User: The target is the HicB family protein from Peribacillus deserti.

Target sequence: MGGEQMPFYQFYALVEPREDAFFVKFPDIKSCFAEGKTRTEAVTLAEDTLGAYLSFCEDERTEIPEPSSESDIEVIQGTSLVQVQVNTDQYKGRTP

Starting nanobody, numbered sequentially: QVQLQESGGGLVQPGGSLRLSCAASGSTISNYQMGWYRQDPGKGRELVALINPFYVIPYAGSVKGRFTISRDNAKNTVYLEMSSLKPEDTAVYYCNAQRLDDDGELLDFWGQGTQVTVSS

The predicted pose of the binder on its target:
């Protein structure tokens, strides 16, 4: 009814294999990226980064960009696309 | 072109404490994700802790509850407070700074490392 905060978000991430790691970035949010030794570790860290960033944006009332659709994202050779969903309520109180 | 200089390493007895510092120059760290990694000889680098402008990413399980990462933007410096040190914490500790450029490519900068030795 009111202008309640939306705690659930979905954004696409690009997963780039590296020589000894996997790098994950969000085309819509340049502040969010992660790296891990395995694909699963990198995506998990990226999810945590996204959730914390969006929770910070909610707390500070900073504008959150609209997620791009899959068709709007350029996927270059060697990379893959994964959809990341976060619930920002899980990240409240984690700011340093 | 950020440049990173670690300090604060040394020899310490088990159970002891150290504070590592990573002084940055050439750019402010306010735009960077900063991290501490460590490396044993013959092994790959292990992530210890990350900090960015928005939050501290969970620590490596082996150091959880014993290590704390923090940053001081005014001094352009990142810290790693290490307590309850164990022999298995012996490693070279590296400071890392990462951000994305305008094209979305990773810019990745490393210090030269500081040795931490935990031994009686």
């Amino acid at each position: 009814m009111g202008g309640e905060q939306m705690p659930f978000y979905q954004f696409y991430a690009l997963v780039e294999p590296r020589e000894d790691a996997f790098f994950v970035k969000f085309p819509d949010i340049k502040s969010c990226f992660a790296e891990g030794k395995t694909r699963t570790e990198a995506v998990t860290l990226a999810e945590d980064t996204l959730g914390a960033y969006l929770s910070f944006c909610e707390d500070e009332r900073t504008e959150i960009p609209e997620p791009s659709s899959e068709s709007d994202i350029e996927v270059i050779q060697g990379t893959s696309l994964v959809q990341v969903q976060v619930n920002t309520d899980q990240y409240k109180g984690r700011t340093p | 072109q950020v440049q990173l200089q670690e300090s604060g390493g040394g020899l310490v007895q088990p159970g002891g404490s150290l504070r590592l510092s990573c002084a940055a120059s050439g750019s402010t760290i306010s735009n960077y994700q900063m991290g501490w990694y460590r490396q044993d000889p013959g092994k790959g680098r292990e992530l210890v802790a990350l900090i960015n402008p928005f939050y501290v990413i969970p620590y490596a399980g082996s150091v959880k509850g014993r290590f704390t990462i923090s940053r001081d933007n005014a001094k352009n410096t990142v810290y790693l407070e290490m307590s309850s040190l164990k022999p298995e914490d012996t490693a070279v500790y590296y400071c890392n700074a990462q951000r994305l450029d305008d094209d979305g490519e990773l810019l990745d900068f490393w210090g030269q490392g500081t040795q931490v030795t935990v031994s009686s």

All structures and effects on binding here are computed predictions, with nothing measured in an assay.

The first trial changes the binder's aspartate 101 to serine, in CDR3. What happens?

Model: Affinity is expected to stay about the same. Asp101 only grazes the target's Lys30, and serine makes no lasting contact, so there seems little to lose. The starting sequence remains the working design.

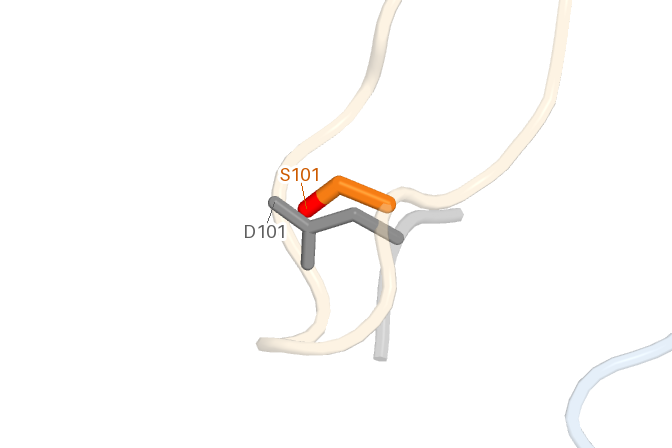
Aspartate 101 to serine, with the old side chain gray and the new one orange; target residues, otherwise blue, are too distant to appear. These views use one predicted model apiece and draw its polar contacts as dashes; the text goes by what most predictions agree on, which may be fewer bonds.

User: What about glutamine 33 to isoleucine, in CDR1?

Model: This substitution is expected to reduce affinity, so Gln33 stays. Both side chains rest against the target's Phe33, and the contacts do not explain the difference.

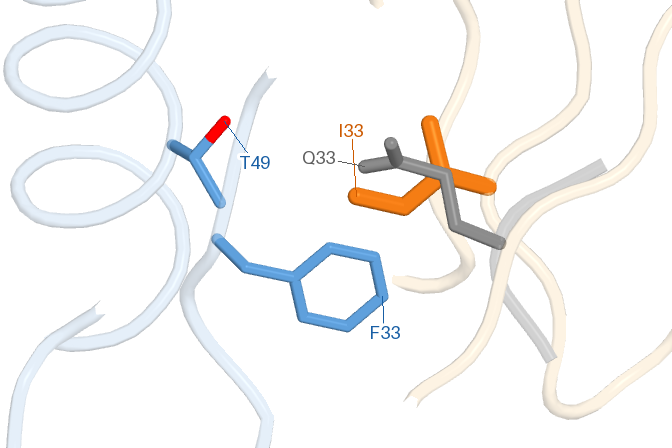
Glutamine 33 to isoleucine, beside the target's Phe33 and Thr49.

User: And glutamine 98 to glutamate, in CDR3?

Model: Reduced affinity is expected, and the substitution is dropped. Packing against the target's Phe33 persists, but glutamate brings a negative charge near the target's Glu35, which may repel it.

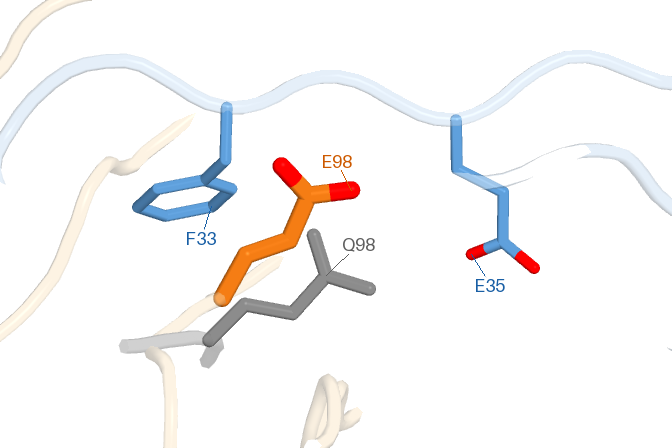
Glutamine 98 to glutamate, with the target's Phe33 and Glu35.

User: How does serine 30 to alanine fare in CDR1?

Model: Predicted affinity is essentially unchanged. Neither residue keeps contact with the target, and the working design retains Ser30.

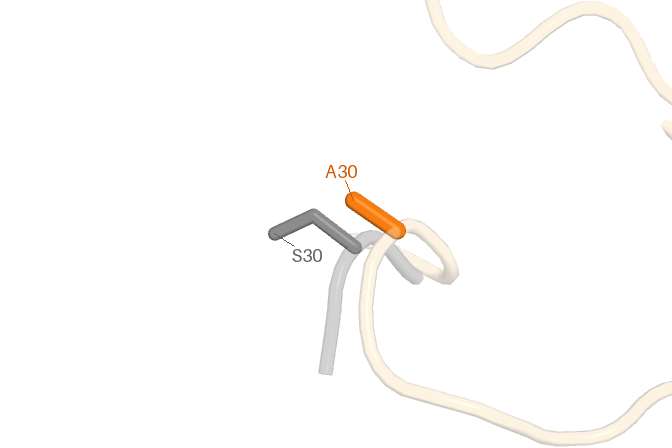
Serine 30 to alanine, with no target residue near enough to show.

User: Next is glutamate 105 to aspartate, in CDR3.

Model: No real change in affinity is expected. Glu105 lies near the target's Glu16, a like charge, while the shorter aspartate has no steady partner. That repulsion apparently costs little, and Glu105 stays.

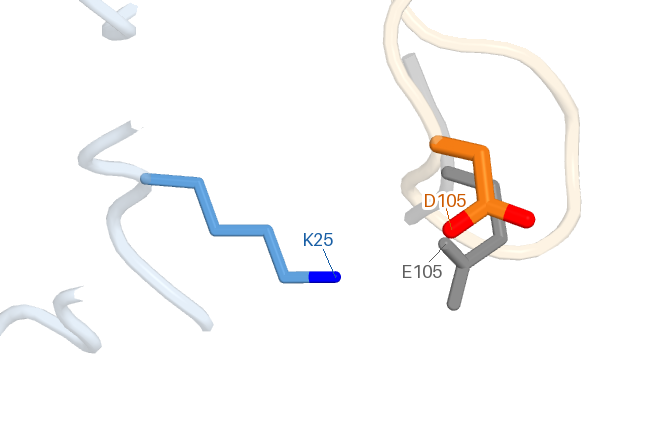
Glutamate 105 to aspartate, near the target's Lys25.

User: What does tyrosine 55 to glutamine do in CDR2?

Model: It leaves predicted affinity about level and is not kept. Tyrosine hydrogen-bonds to the target's Thr49 and lies against Thr49 and Ala52. Glutamine touches the target's Ala52 and Arg94 and hydrogen-bonds to its Tyr91 backbone, so the new contacts may offset those lost.

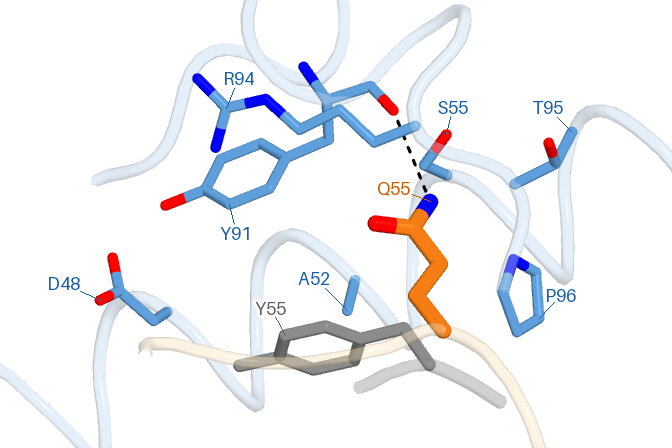
Tyrosine 55 to glutamine, among target residues including Ala52, Tyr91 and Arg94.

User: Suppose tyrosine 55 to glycine and valine 56 to proline, in CDR2, come with glycine 104 to serine, in CDR3.

Model: Together they are expected to reduce affinity, and none is kept. Position 55 loses its hold on the target's Thr49 and Ala52, and position 56 no longer leans on the target's Pro96. Ser104 preserves a backbone hydrogen bond to the target's Lys25, and the binder's Pro58 newly meets the target's Asp48. Lost CDR2 packing is a plausible cause, though no substitution is isolated.

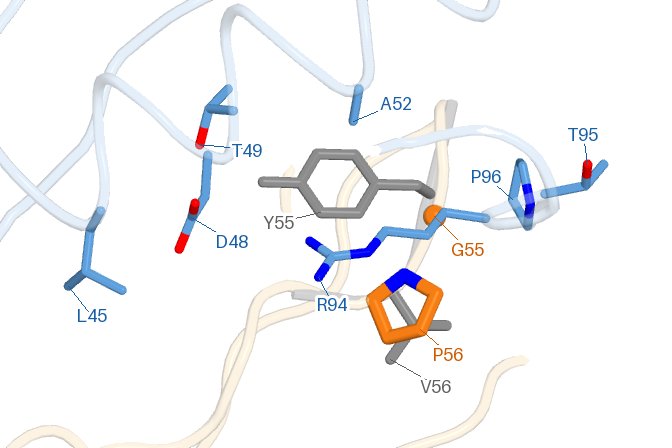
Tyrosine 55 to glycine and valine 56 to proline, with target residues including Thr49, Ala52, Thr95 and Pro96.

User: What about aspartate 102 to serine, in CDR3?

Model: Expected affinity hardly moves, so Asp102 remains. Its backbone hydrogen bond to the target's Lys30 gives way to a glancing contact, suggesting that this bond is dispensable here.

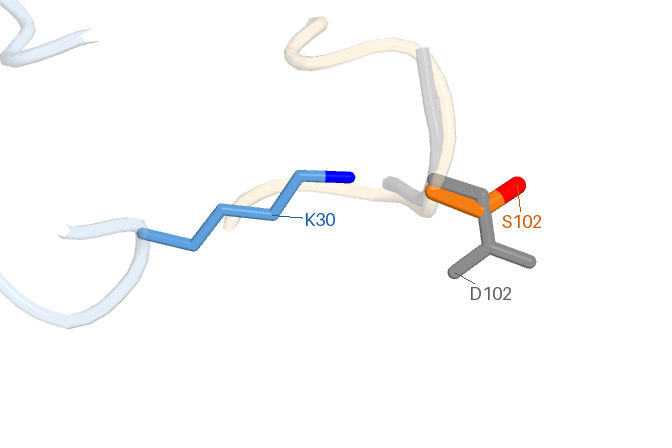
Aspartate 102 to serine, beside the target's Lys30.

User: And phenylalanine 54 to tyrosine, in CDR2?

Model: The prediction is for similar affinity. Either ring sits against Tyr53 and Phe56 on a target helix, although tyrosine gives up the contact with the target's Ser31. The added hydroxyl seems tolerated without helping, and Phe54 stays.

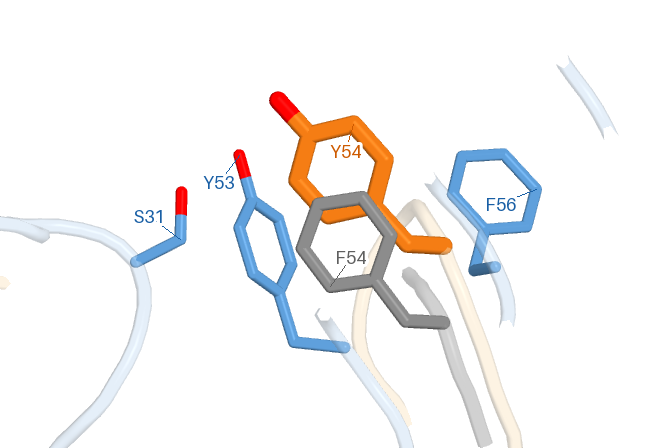
Phenylalanine 54 to tyrosine, with the target's Ser31, Tyr53 and Phe56.

User: What comes of glycine 104 to phenylalanine, in CDR3?

Model: This is expected to enhance affinity. The backbone hydrogen bond to the target's Lys25 survives, and the new ring lies against Pro27 and Lys30 in a target loop. Proline's ring and lysine's hydrocarbon stem probably offer nonpolar surface that glycine cannot cover. Phe104 joins the working design.

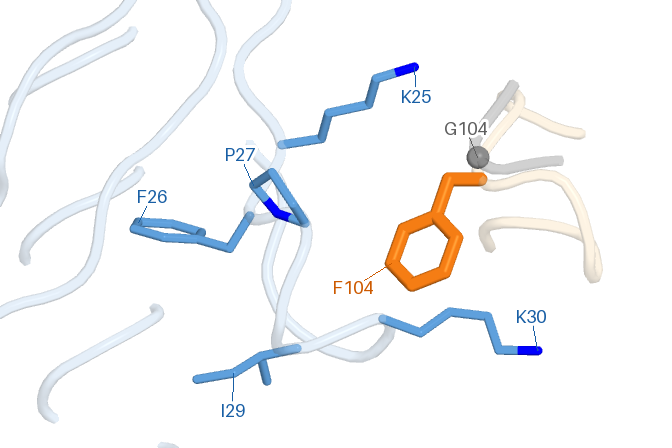
Glycine 104 to phenylalanine, with target residues including Lys25, Pro27 and Lys30.

User: The next trial combines phenylalanine 54 to leucine in CDR2 with aspartate 101 to asparagine and leucine 106 to asparagine in CDR3.

Model: The set is expected to reduce affinity sharply and is discarded. Beforehand, Phe54 touches the target's Ser31, Ala52, Tyr53 and Phe56, Leu106 covers its Phe23, and Asp101 brushes its Lys30. Afterward, the binder cannot be placed reliably, so new contacts are unknown. Weakening two hydrophobic patches at once could be responsible.

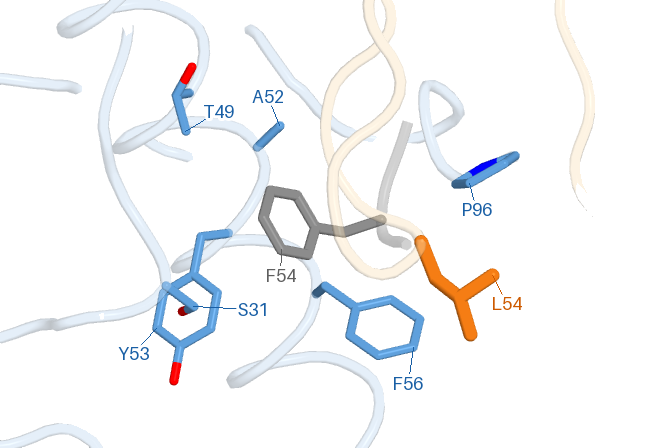
Phenylalanine 54 to leucine, with target residues including Ser31, Ala52, Tyr53 and Phe56.

User: What about leucine 100 to glycine, in CDR3?

Model: A large reduction in affinity is expected, so Leu100 stays. Leucine nestles among the target's Phe23, Lys30 and Phe33, whereas with glycine no trustworthy binding arrangement emerges. Removing the side chain probably leaves that surface uncovered and may loosen the binder's loop.

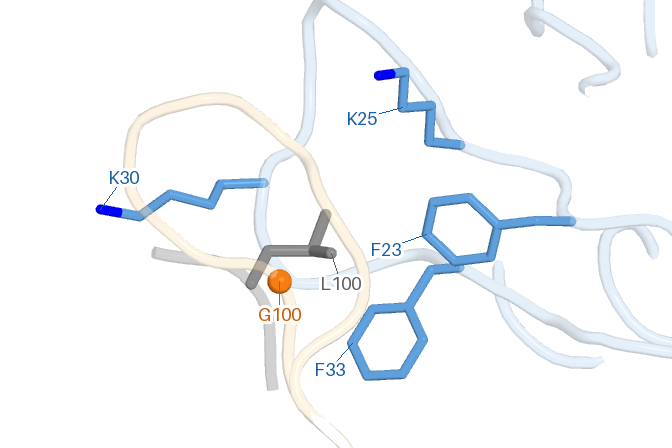
Leucine 100 to glycine, with the target's Phe23, Lys25, Lys30 and Phe33.

User: And glutamine 98 to lysine, in CDR3?

Model: Lysine is expected to enhance affinity and enters the working design. It keeps glutamine's packing against the target's Phe33 and adds a salt bridge to the target's Glu35. The binder's Ile57 also gains contact with the target's Asp48 and Thr49. Since glutamate at 98 has the opposite effect, charge complementarity is a reasonable explanation.

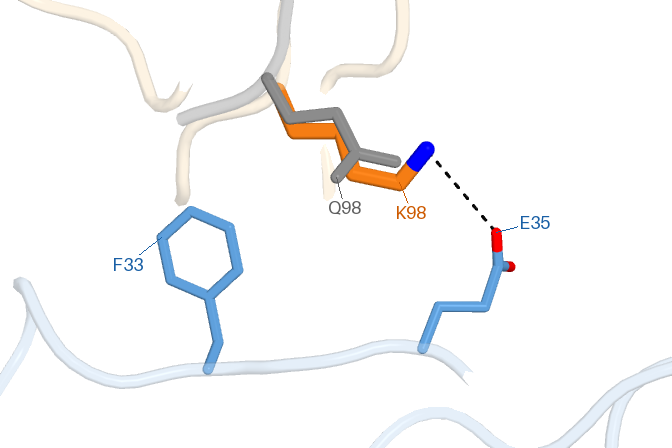
Glutamine 98 to lysine, beside the target's Phe33 and Glu35.

User: How do phenylalanine 54 to isoleucine and tyrosine 55 to tryptophan, in CDR2, fare with leucine 100 to valine, in CDR3?

Model: They are expected to reduce affinity greatly and are set aside. Ile54 keeps the target's Phe56 but loses Ser31 and Tyr53, while position 55 moves from the target's Ala52 to Tyr53. Val100 holds the target's Lys30 and Phe33 but misses Phe23, and the binder's Ile57 leaves the target's Asp48. The smaller side chains at 54 and 100 may fill their sites poorly, but the effects cannot be separated.

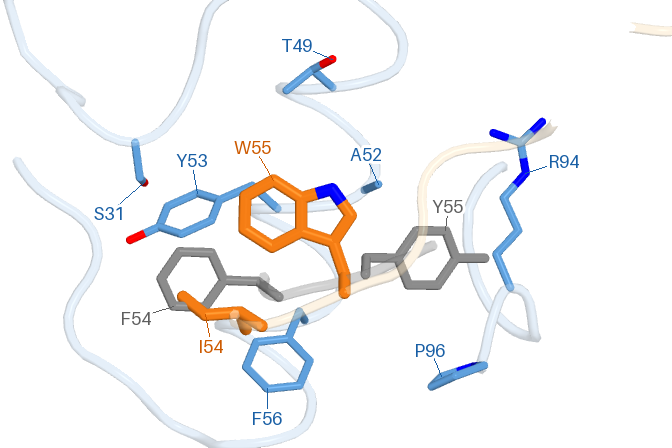
Tyrosine 55 to tryptophan and phenylalanine 54 to isoleucine, with target residues including Ser31, Ala52, Tyr53 and Phe56.

User: Now take proline 58 to arginine in CDR2, plus lysine 98 to glutamate and phenylalanine 104 to glycine in CDR3.

Model: This combination is expected to reduce affinity, leaving the working design as it is. The binder shifts, and where proline has no steady contact, Arg58 reaches the target through a salt bridge to Glu41, a hydrogen bond to the Glu35 backbone and packing against Leu45. However, position 98 loses its bridge to the target's Glu35, and position 104 uncovers the target's Pro27 and Lys30. Those losses probably outweigh whatever arginine adds.

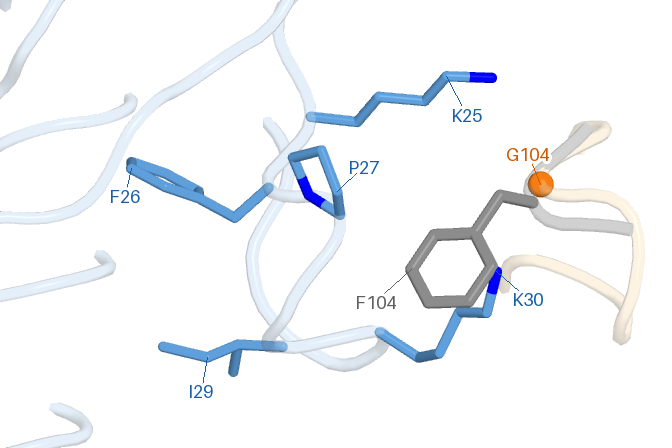
Phenylalanine 104 to glycine, with target residues including Lys25, Pro27 and Lys30.

User: What of phenylalanine 54 to tyrosine in CDR2, with aspartate 101 to glutamate and aspartate 102 to arginine in CDR3?

Model: Much reduced affinity is expected, and none carries forward. Tyr54 keeps the same partners as phenylalanine. In the working design, Asp101 now makes a backbone hydrogen bond to the target's Lys30 and Asp102 forms a salt bridge with it, but their replacements only skim it. The binder's Leu100 also loses that lysine, and Phe104 loses its bond to the target's Lys25. A positive charge facing lysine may disturb the loop, though Arg102 is not tried alone.

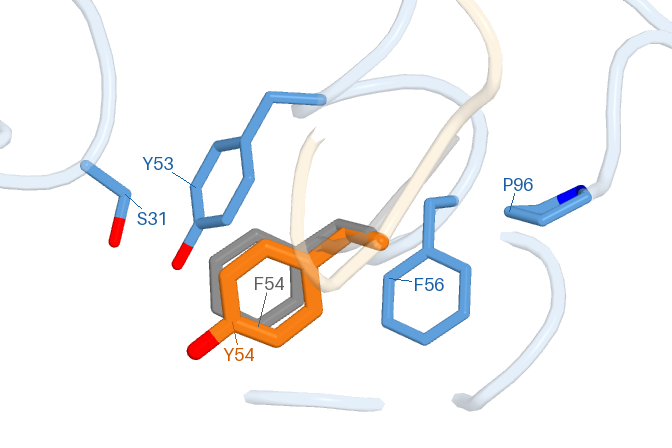
Phenylalanine 54 to tyrosine, with the target's Ser31, Tyr53, Phe56 and Pro96.

User: How about serine 30 to lysine in CDR1, proline 58 to arginine in CDR2 and leucine 107 to glutamate in CDR3?

Model: Enhanced affinity is expected, and all three enter the working design. Binder positions 30 and 107 have no steady target contact before or after. Arg58, unlike proline, lies against the target's Leu45 and forms a salt bridge with its Asp48.

The binder also shifts: Asn52 hydrogen-bonds to the target's Thr49, and Phe54 gains the target's Thr49 and Ala52. Meanwhile Tyr55, Val56 and Ile57 lose the target's Ala52, Pro96 and Asp48, respectively. Arginine plausibly suits this acidic helix, but the credit belongs to the set.

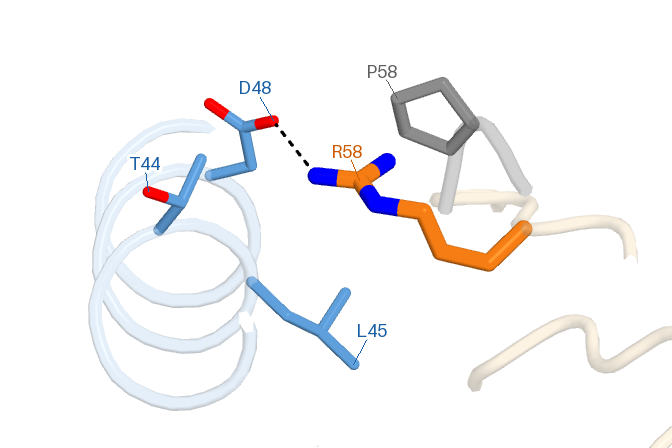
Proline 58 to arginine, with the old binder overlaid on the new pose, beside the target's Thr44, Leu45 and Asp48.

User: What follows from leucine 50 to isoleucine and phenylalanine 54 to serine in CDR2, with aspartate 102 to asparagine in CDR3?

Model: These are expected to reduce affinity steeply and are not kept. Position 50 loses the target's Leu45, and Ser54 retains only the target's Tyr53 from the ring's broad footprint. Asn102 has a hydrogen bond to the target's Lys30 in place of a salt bridge. The binder's Asn52 hydrogen bond and Arg58 salt bridge also disappear, while Val56 moves from the target's Asp48 to Ala52. Losing the ring may matter most, but it is not isolated.

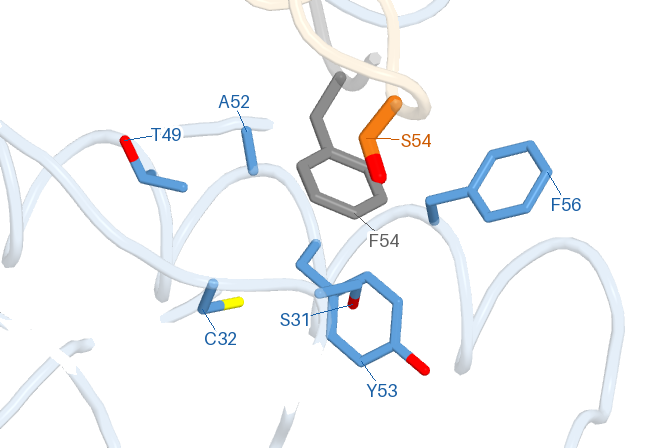
Phenylalanine 54 to serine, with target residues including Ser31, Thr49, Ala52, Tyr53 and Phe56.

User: And leucine 100 to threonine, in CDR3?

Model: Affinity is expected to hold roughly steady, so Leu100 remains. Threonine keeps the target's Phe33 and trades packing against Phe23 and Lys30 for a hydrogen bond to that lysine's backbone. The binder's Lys98 also regains its salt bridge to the target's Glu35, which the working design by now lacks. These polar contacts may compensate for the smaller side chain.

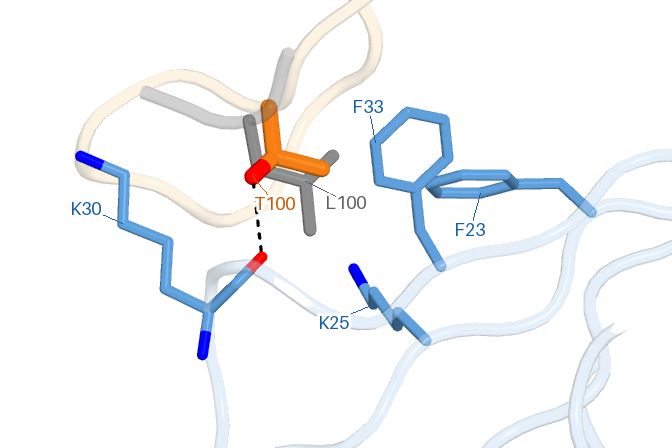
Leucine 100 to threonine, with the target's Phe23, Lys25, Lys30 and Phe33.

User: Which design comes out best overall?

Model: It is the working design carrying serine 30 to lysine, proline 58 to arginine, glutamine 98 to lysine, glycine 104 to phenylalanine and leucine 107 to glutamate. Together these are expected to enhance affinity greatly over the start, and the interface is predicted with confidence.

Final sequence: QVQLQESGGGLVQPGGSLRLSCAASGSTIKNYQMGWYRQDPGKGRELVALINPFYVIRYAGSVKGRFTISRDNAKNTVYLEMSSLKPEDTAVYYCNAKRLDDDFELEDFWGQGTQVTVSS

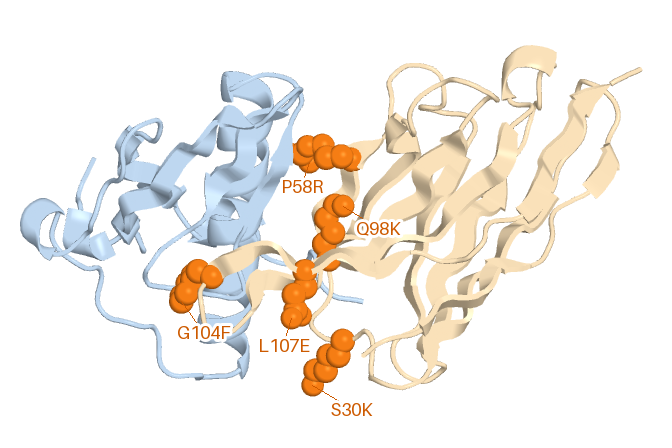
The whole final complex, with the target pale blue, the binder pale orange and side chains that differ from the start as orange spheres.

User: What does this target want from a binder?

Model: The predictions favor covering two nonpolar patches, with complementary charges alongside. In CDR3, Leu100 and Leu106 cover the target's strand residues Phe23 and Phe33, while an aromatic ring at 104 extends onto its Pro27 and Lys30. Threonine is tolerated at 100, and glutamine is preferred to isoleucine at binder position 33. In CDR2, phenylalanine or tyrosine at 54 suits the target's Tyr53 and Phe56.

The favored charges are Lys98 near the target's Glu35 and, with less direct support, Arg58 by its Asp48 and Asp102 by its Lys30. The predictions argue against glycine at 100 and glutamate at 98, and against combinations that remove the ring at 54, strip the packing at 55 and 56, or put a positive charge at 102.